Our target was the arsenical resistance operon trans-acting repressor ArsD, from Rubinisphaera.

Target sequence: MRVEIFDRPLCCETGVCGPDIDPVLPQFASDVDWLKSQGIEVARYNLAHQPMEFANVRPVQQRLQDGGAEVLPIVLIEGDVVSEGYYPTRQALADWAGLDYEPSVTHEPLSSLPLLSDDDTDGPCCSTGGCC

Starting minibinder sequence: SMDKRLDRLLKKTDDPKIRVFIIIFRILRREGAKEGIKRLKEYVKEYRKETEDPEVVELLIELIEEDLRNN

Structure prediction before any mutation:
Amino acid sequence: MRVEIFDRPLCCETGVCGPDIDPVLPQFASDVDWLKSQGIEVARYNLAHQPMEFANVRPVQQRLQDGGAEVLPIVLIEGDVVSEGYYPTRQALADWAGLDYEPSVTHEPLSSLPLLSDDDTDGPCCSTGGCC
Amino acid sequence: SMDKRLDRLLKKTDDPKIRVFIIIFRILRREGAKEGIKRLKEYVKEYRKETEDPEVVELLIELIEEDLRNN
Repeated sequence: MRVEIFDRPLCCETGVCGPDIDPVLPQFASDVDWLKSQGIEVARYNLAHQPMEFANVRPVQQRLQDGGAEVLPIVLIEGDVVSEGYYPTRQALADWAGLDYEPSVTHEPLSSLPLLSDDDTDGPCCSTGGCC
Repeated sequence: SMDKRLDRLLKKTDDPKIRVFIIIFRILRREGAKEGIKRLKEYVKEYRKETEDPEVVELLIELIEEDLRNN
């Protein structure tokens, strides 16, 4: 199973880029890491880093033409759009991926991971202490 | 303004890939993503050989280069 995430042009995927931290971004990065830990192939694309992918993937191309920036982020599962314009919850991602996720069970504390993840896809500006 | 020039360029083509390049450029400009704009320019240059509207692609390249010079 392949999940593709077409994200806004963020300087880093965790969103920790100065004083205006949107807490949904570190949470979503953790949720993506959880998907990867379940054996899901996940690709994240950032409009500032991989603009060609946004132009080449037909459902993404079409939605950007119709709605502009407001359609990002876009999430695809097996090439089909499952969400646009918001970051899905871990439960939603699990449901779409056909995974069992028990949010009432505390296997690990929420946001127990530091904002520096070993498996982050990009983030030299976040990992070195320099942000965009 | 650049936004008005981009709107006029959008009216000159029905090529969906050129149209999305223009939209991406507008987004990257607003976010100050200068390196993303440089990457976009290279992809737009590659596409001019494939499009039915190479004149529109050339105009877009000129606008991108102007933006990069002024920032």

Nothing here came from a measurement: every structure and every effect on binding was predicted.

## Mutant 1: A33E

We begin with A33E, whose predicted bond with the target was about as strong as that of the starting design, our first reference. In a loop of the binder, alanine 33 only grazed the target's A48, while the longer glutamate settled against it. That closer contact brought no evident benefit, so the reference stayed.

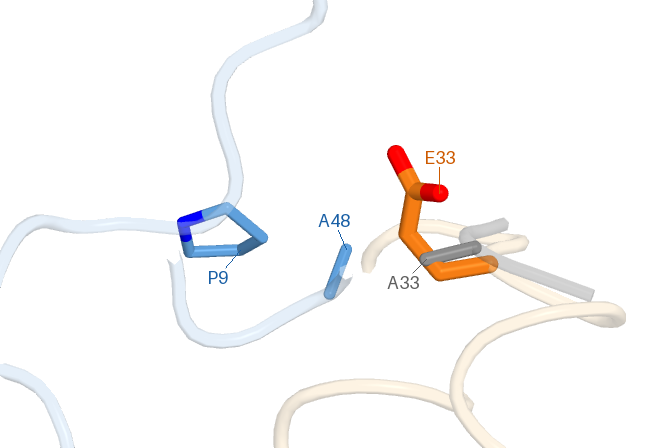
A33E beside target P9 and A48, with the old side chain in gray, the new one in orange and the target's residues in blue. In every panel, a dashed line is a polar contact in that particular model; the description keeps to bonds found in a majority of the models.

## Mutant 2: I27V and R39N

For I27V with R39N, the predicted strength of binding shrank. On binder helix 2, valine still met the target's P9, L47 and A69. On helix 3, asparagine kept arginine's hydrogen bond to the backbone of target A48 but no longer reached H49. Both side chains were shorter, and either could have loosened the fit. Neither was kept.

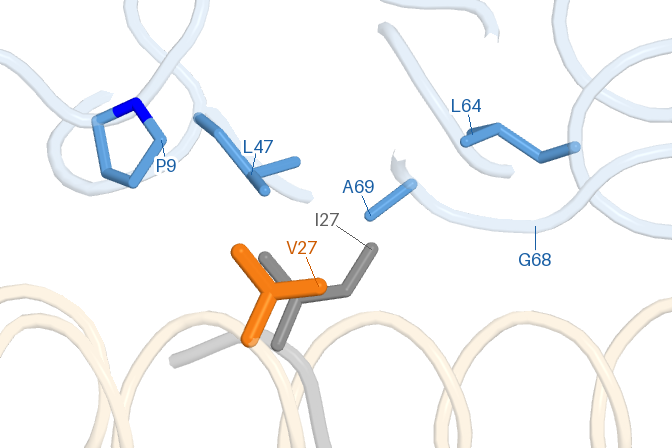
I27V among target P9, L47, L64, G68 and A69.

## Mutant 3: V44A

Following V44A, the binder was expected to hold the target about as tightly as the reference did. Neither valine nor alanine at this helix 3 position made lasting contact with the target, which probably explains why trimming it mattered so little. Valine stayed.

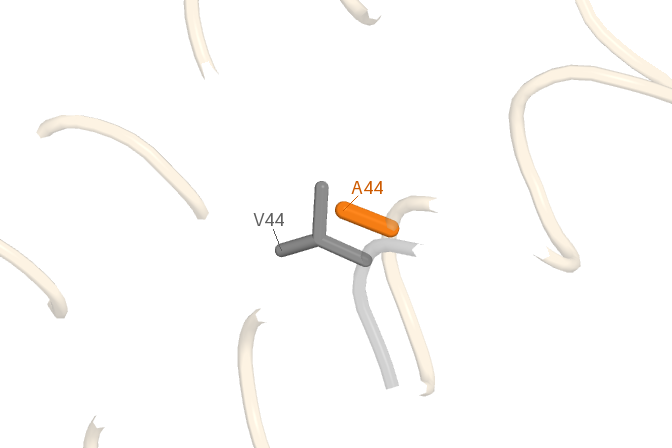
V44A, with no target residue near enough to be drawn.

## Mutant 4: E35T and Y43W

For E35T with Y43W, the modelled interface bound worse. Both positions lay on helix 3. Threonine brushed target A48, where glutamate had made no stable contact, and tryptophan added target Q50 to tyrosine's partners, P51 and M52. Meanwhile, binder R39 moved its hydrogen bond from the backbone of target A48 to that of H49, and binder L28 lost target P9. We can't say which mutation was responsible, and both were dropped.

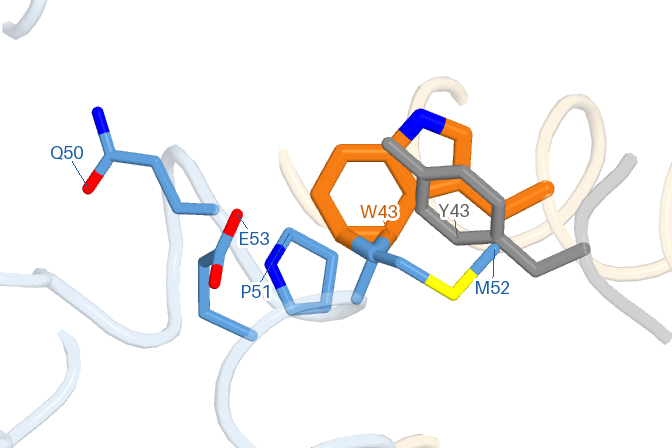
Y43W beside target Q50, P51, M52 and E53.

## Mutant 5: E31A

Upon E31A, the complex was predicted to form more readily. This helix 2 position rested against the target's P9 both before and after, so what changed was the chemistry of the contact. A proline ring offers nothing to balance a carboxylate, and a small nonpolar methyl group was plausibly a better neighbor. This mutant became the reference.

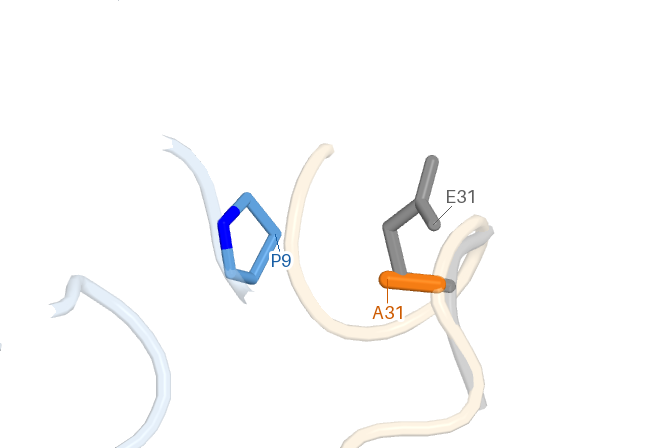
E31A next to target P9.

## Mutant 6: V20I

In the V20I mutant, the computed bond with the target was weaker than in the reference. From helix 2, valine nestled among target A55, Q61, L64 and Q65. Isoleucine kept the first three but lost Q65, despite being larger. That suggests a site already well filled, where an extra carbon disturbed the fit. Valine was retained.

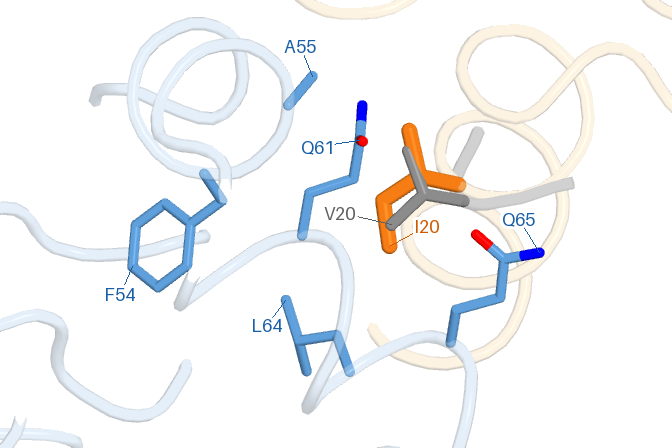
V20I among target F54, A55, Q61, L64 and Q65.

## Mutant 7: E35V

For E35V, the predicted strength of binding grew. On helix 3, glutamate had skimmed target A48, and valine lay just as lightly against A48 and H49. More happened elsewhere: binder I24 gained target F54 and A55, and binder A33 gained A48. In exchange, binder L28 lost target A48, and binder R39 lost both its hydrogen bond to that residue and its contact with H49.

Valine's own contacts hardly explain the result, so the benefit may have come from a subtle reseating of the binder. E35V joined E31A in the reference.

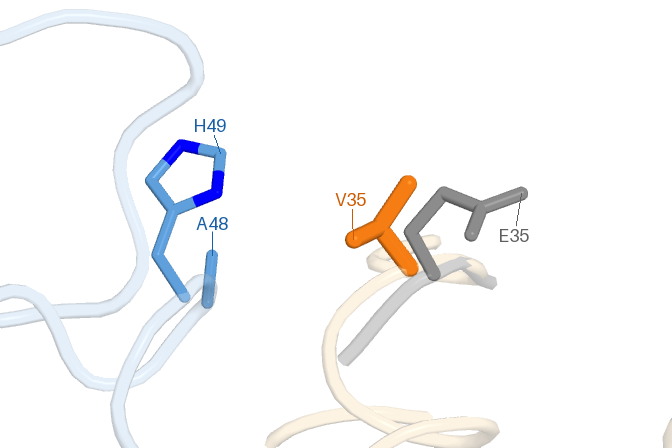
E35V near target A48 and H49.

## Mutant 8: I23L

Following I23L, the binder was predicted to bind far less tightly. Isoleucine on helix 2 lay against target L64 and Q65, whereas leucine kept L64 and traded Q65 for G68. These side chains have the same size and differ in where they branch, so shape seems to have mattered here beyond simple hydrophobicity. The mutation was discarded.

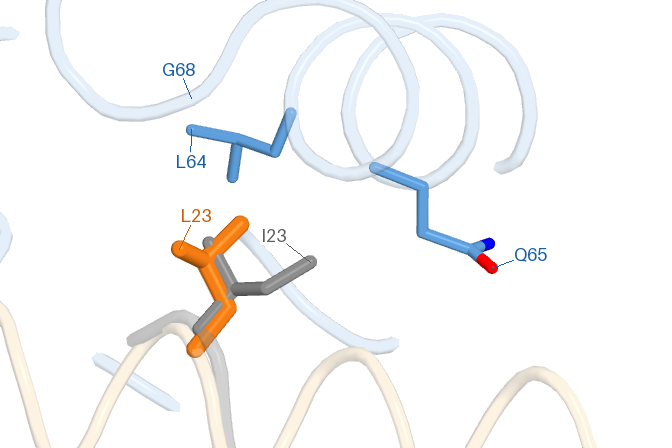
I23L beside target L64, Q65 and G68.

## Mutant 9: L28D and Y43R

For L28D with Y43R, the modelled interface bound far worse. In the reference, L28 on helix 2 touched target L47, while Y43 on helix 3 now lay against target M52 and N56 and hydrogen-bonded to the latter. The mutant could not be placed reliably on the target, leaving no new contacts to read. Putting charges beside nonpolar side chains may have been costly, but the pair didn't separate their effects. Neither went forward.

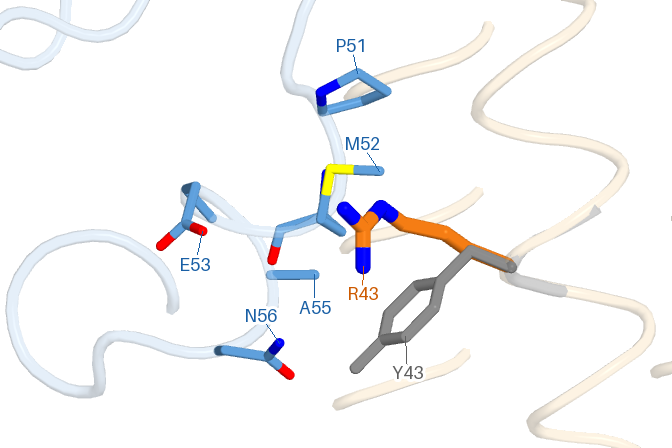
Y43R, with the mutant laid onto the earlier design's pose, near target P51, M52, E53, A55 and N56.

## Mutant 10: I23Q and I27N

Upon I23Q and I27N, the complex was expected to form far less readily. On helix 2, glutamine 23 lost target L64 and touched Q65 and G68, while asparagine 27 lost target P9 and L47, keeping only A69. Binder I24 also let go of target F54 and A55, and binder G36 lost its backbone hydrogen bond with target A48. Polar amides probably made poor cover for this greasy surface. Both isoleucines stayed.

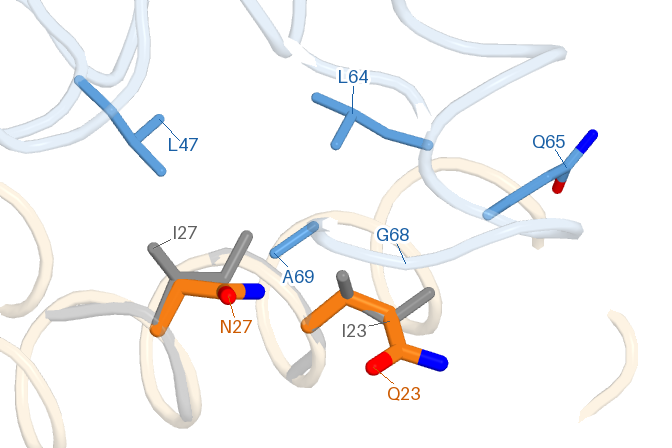
I27N and I23Q, with the old binder laid onto the new pose, near target L47, L64, Q65, G68 and A69.

## Mutant 11: K17I and Y43F

With K17I and Y43F, the predicted bond with the target was far weaker than in the reference. Lysine on helix 2 and tyrosine on helix 3 had each hydrogen-bonded to target N56, which neither new side chain could do. Isoleucine only glanced off target A55 and Q61, and phenylalanine sat on P51 and M52. Binder I24 also lost target F54 and A55. Any of these changes could have contributed, and the pair was set aside.

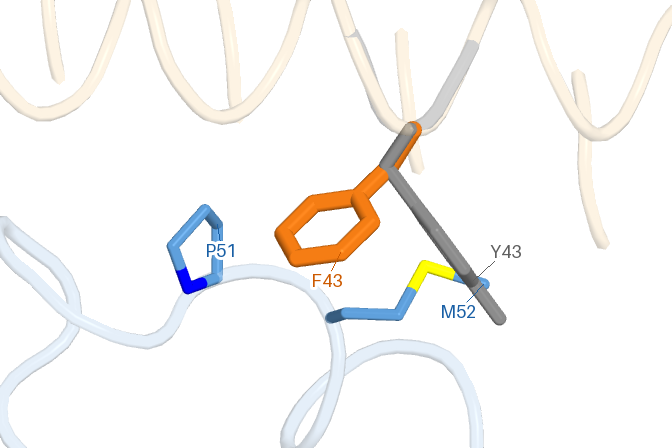
Y43F, with the old binder laid onto the new pose, beside target P51 and M52.

## Mutant 12: G36R

For G36R, the computed strength of binding shrank sharply. Glycine on helix 3 had come close enough to target A48 for their backbones to share a hydrogen bond. No trustworthy arrangement emerged with arginine, but a reasonable inference is that so close an approach left no room for a long side chain. Glycine remained.

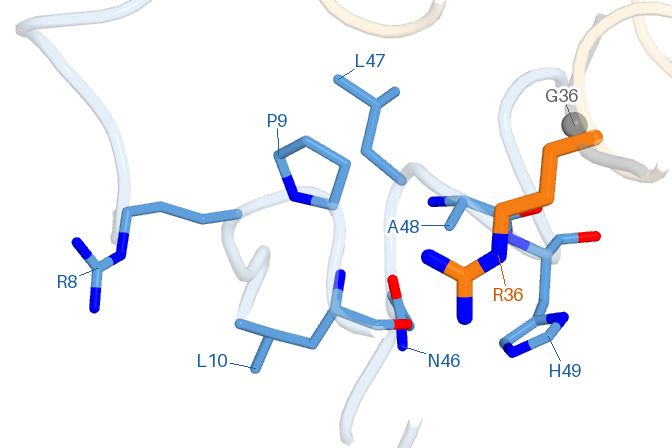
G36R, with the mutant laid onto the earlier design's pose, among target R8, P9, L10, N46, L47, A48 and H49.

## Mutant 13: I24V and L28H

Following I24V and L28H, both on helix 2, the binder was predicted to hold on far less tightly. Isoleucine 24 had spanned target L47, F54, A55 and L64, but valine reached only L47. Histidine 28 met target A48 in place of leucine's partner, L47. The whole binder shifted, pulling its V20 off target L64 and Q65 and its I27 off P9. Losing nonpolar bulk at either position may have unseated the helix, and neither mutation was kept.

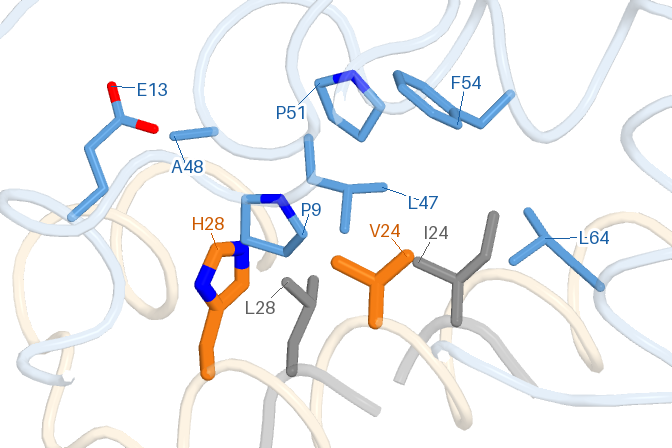
I24V and L28H among target P9, L47, A48, P51, F54 and L64.

## Mutant 14: A31Y

For A31Y, the predicted interface bound worse. Tyrosine on helix 2 touched target P9, just as alanine and the original glutamate had. Alanine had now outperformed both a charged side chain and an aromatic one, suggesting that small size was what suited this spot. It stayed in the reference.

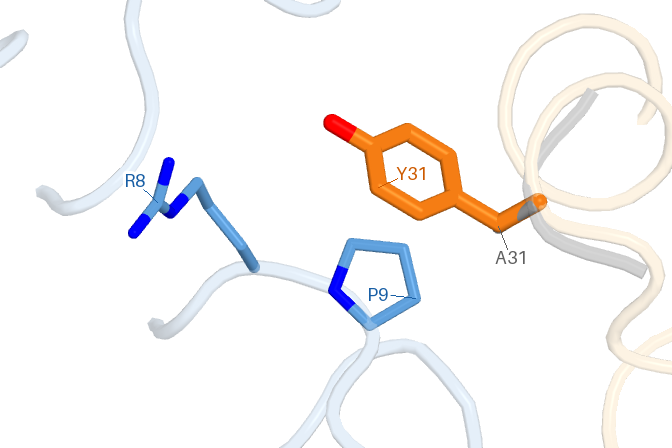
A31Y beside target R8 and P9.

## Mutant 15: Y43R

Upon Y43R alone, the modelled complex formed far less readily. Arginine on helix 3 still touched target M52 but gave up tyrosine's packing and hydrogen bond with N56. A positive charge was plausibly a poor match for the nonpolar methionine. So this mutation was damaging even without L28D, whose own effect remained unknown. The reference was unchanged.

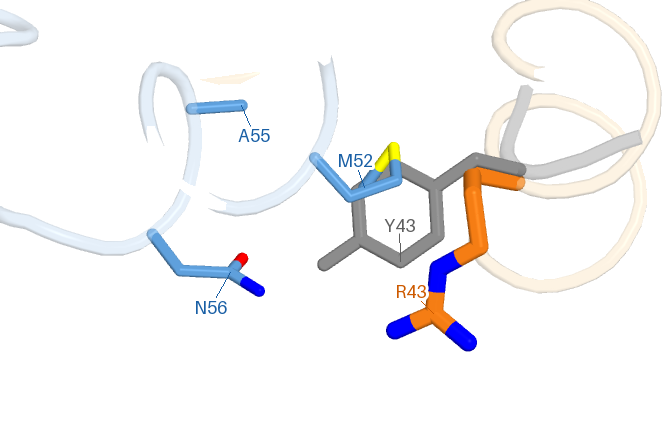
Y43R near target M52, A55 and N56.

## Mutant 16: I27V

With I27V by itself, the predicted bond with the target was far weaker. Valine on helix 2 kept the same target partners, P9, L47 and A69, so the contacts alone don't explain the drop. Perhaps isoleucine's extra carbon filled the space between them more snugly, which would also fit the earlier mutants carrying valine or asparagine here. Isoleucine was retained.

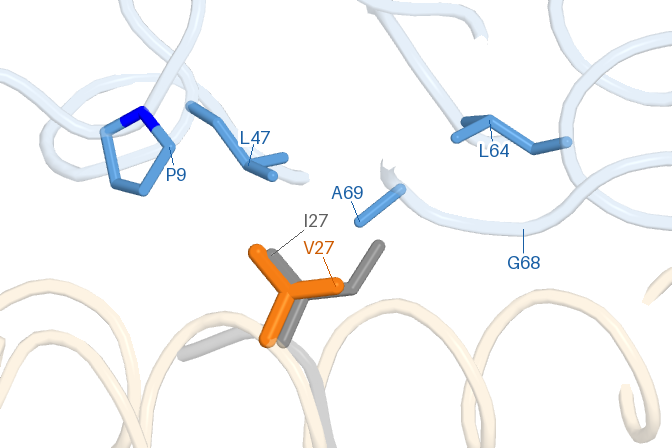
I27V surrounded by target P9, L47, L64, G68 and A69.

## Mutant 17: K17M and Y43M

For K17M with Y43M, the predicted strength of binding grew. Methionine 17 on helix 2 rested on target A55, and methionine 43 on helix 3 lay against target P51 and M52. Both hydrogen bonds to target N56 disappeared, as did the contact between binder L40 and target P51.

Those hydrogen bonds were evidently dispensable. Flexible methionines may have fitted this nonpolar surface better than the stiffer isoleucine and phenylalanine tried earlier, though neither methionine can take the credit alone. Both were carried forward.

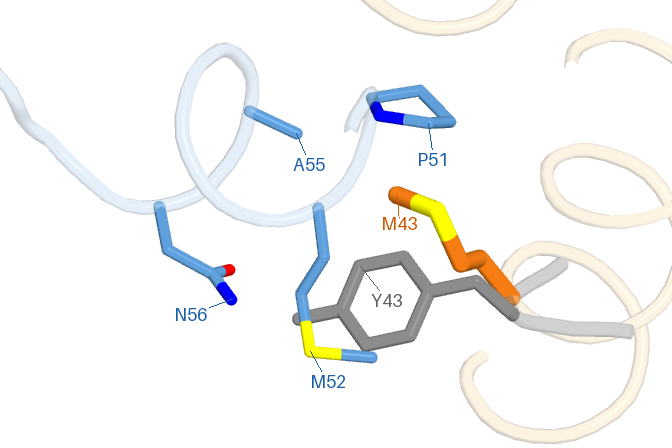
Y43M beside target P51, M52, A55 and N56.

## What ArsD asked of a binder

The best design overall combined K17M, E31A, E35V and Y43M. It was predicted to bind far better than the starting design, with a confidently modelled interface.

Final sequence: SMDKRLDRLLKKTDDPMIRVFIIIFRILRRAGAKVGIKRLKEMVKEYRKETEDPEVVELLIELIEEDLRNN

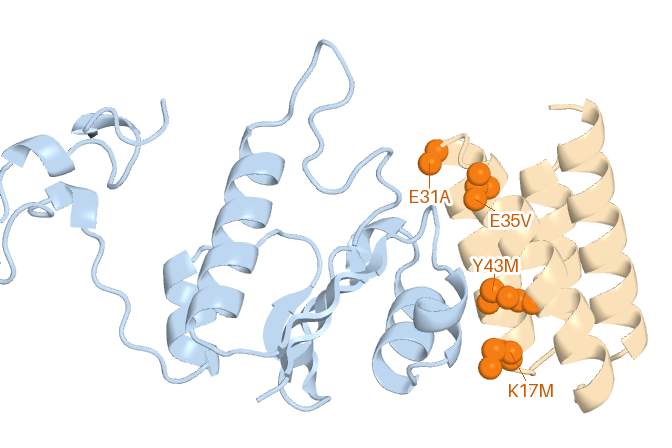
The whole final complex, with the target in pale blue, the binder in pale orange and the side chains that differ from the start as orange spheres.

So what should we take away? The predictions favored a closely fitted nonpolar face on binder helix 2. Its V20 and I23 covered target L64 and Q65, its I24 bridged target L47, F54 and A55, and its I27 sat among target P9, L47 and A69, with binder L28 also on L47. Exact shape counted: valine was preferred at 20 and isoleucine at 23 and 27, even over close relatives. The case for I24 and L28 was less direct, since they changed only in double mutants.

Around that core, the predictions favored a small alanine at binder position 31 beside target P9, valine over glutamate at 35, and glycine at 36, where the backbone met that of target A48. At binder positions 17 and 43, they favored a pair of methionines against target A55, P51 and M52, even at the price of hydrogen bonds.

The things to avoid, on these predictions, were polar or shortened side chains in the helix 2 core, bulk at 31 or 36, and arginine at 43.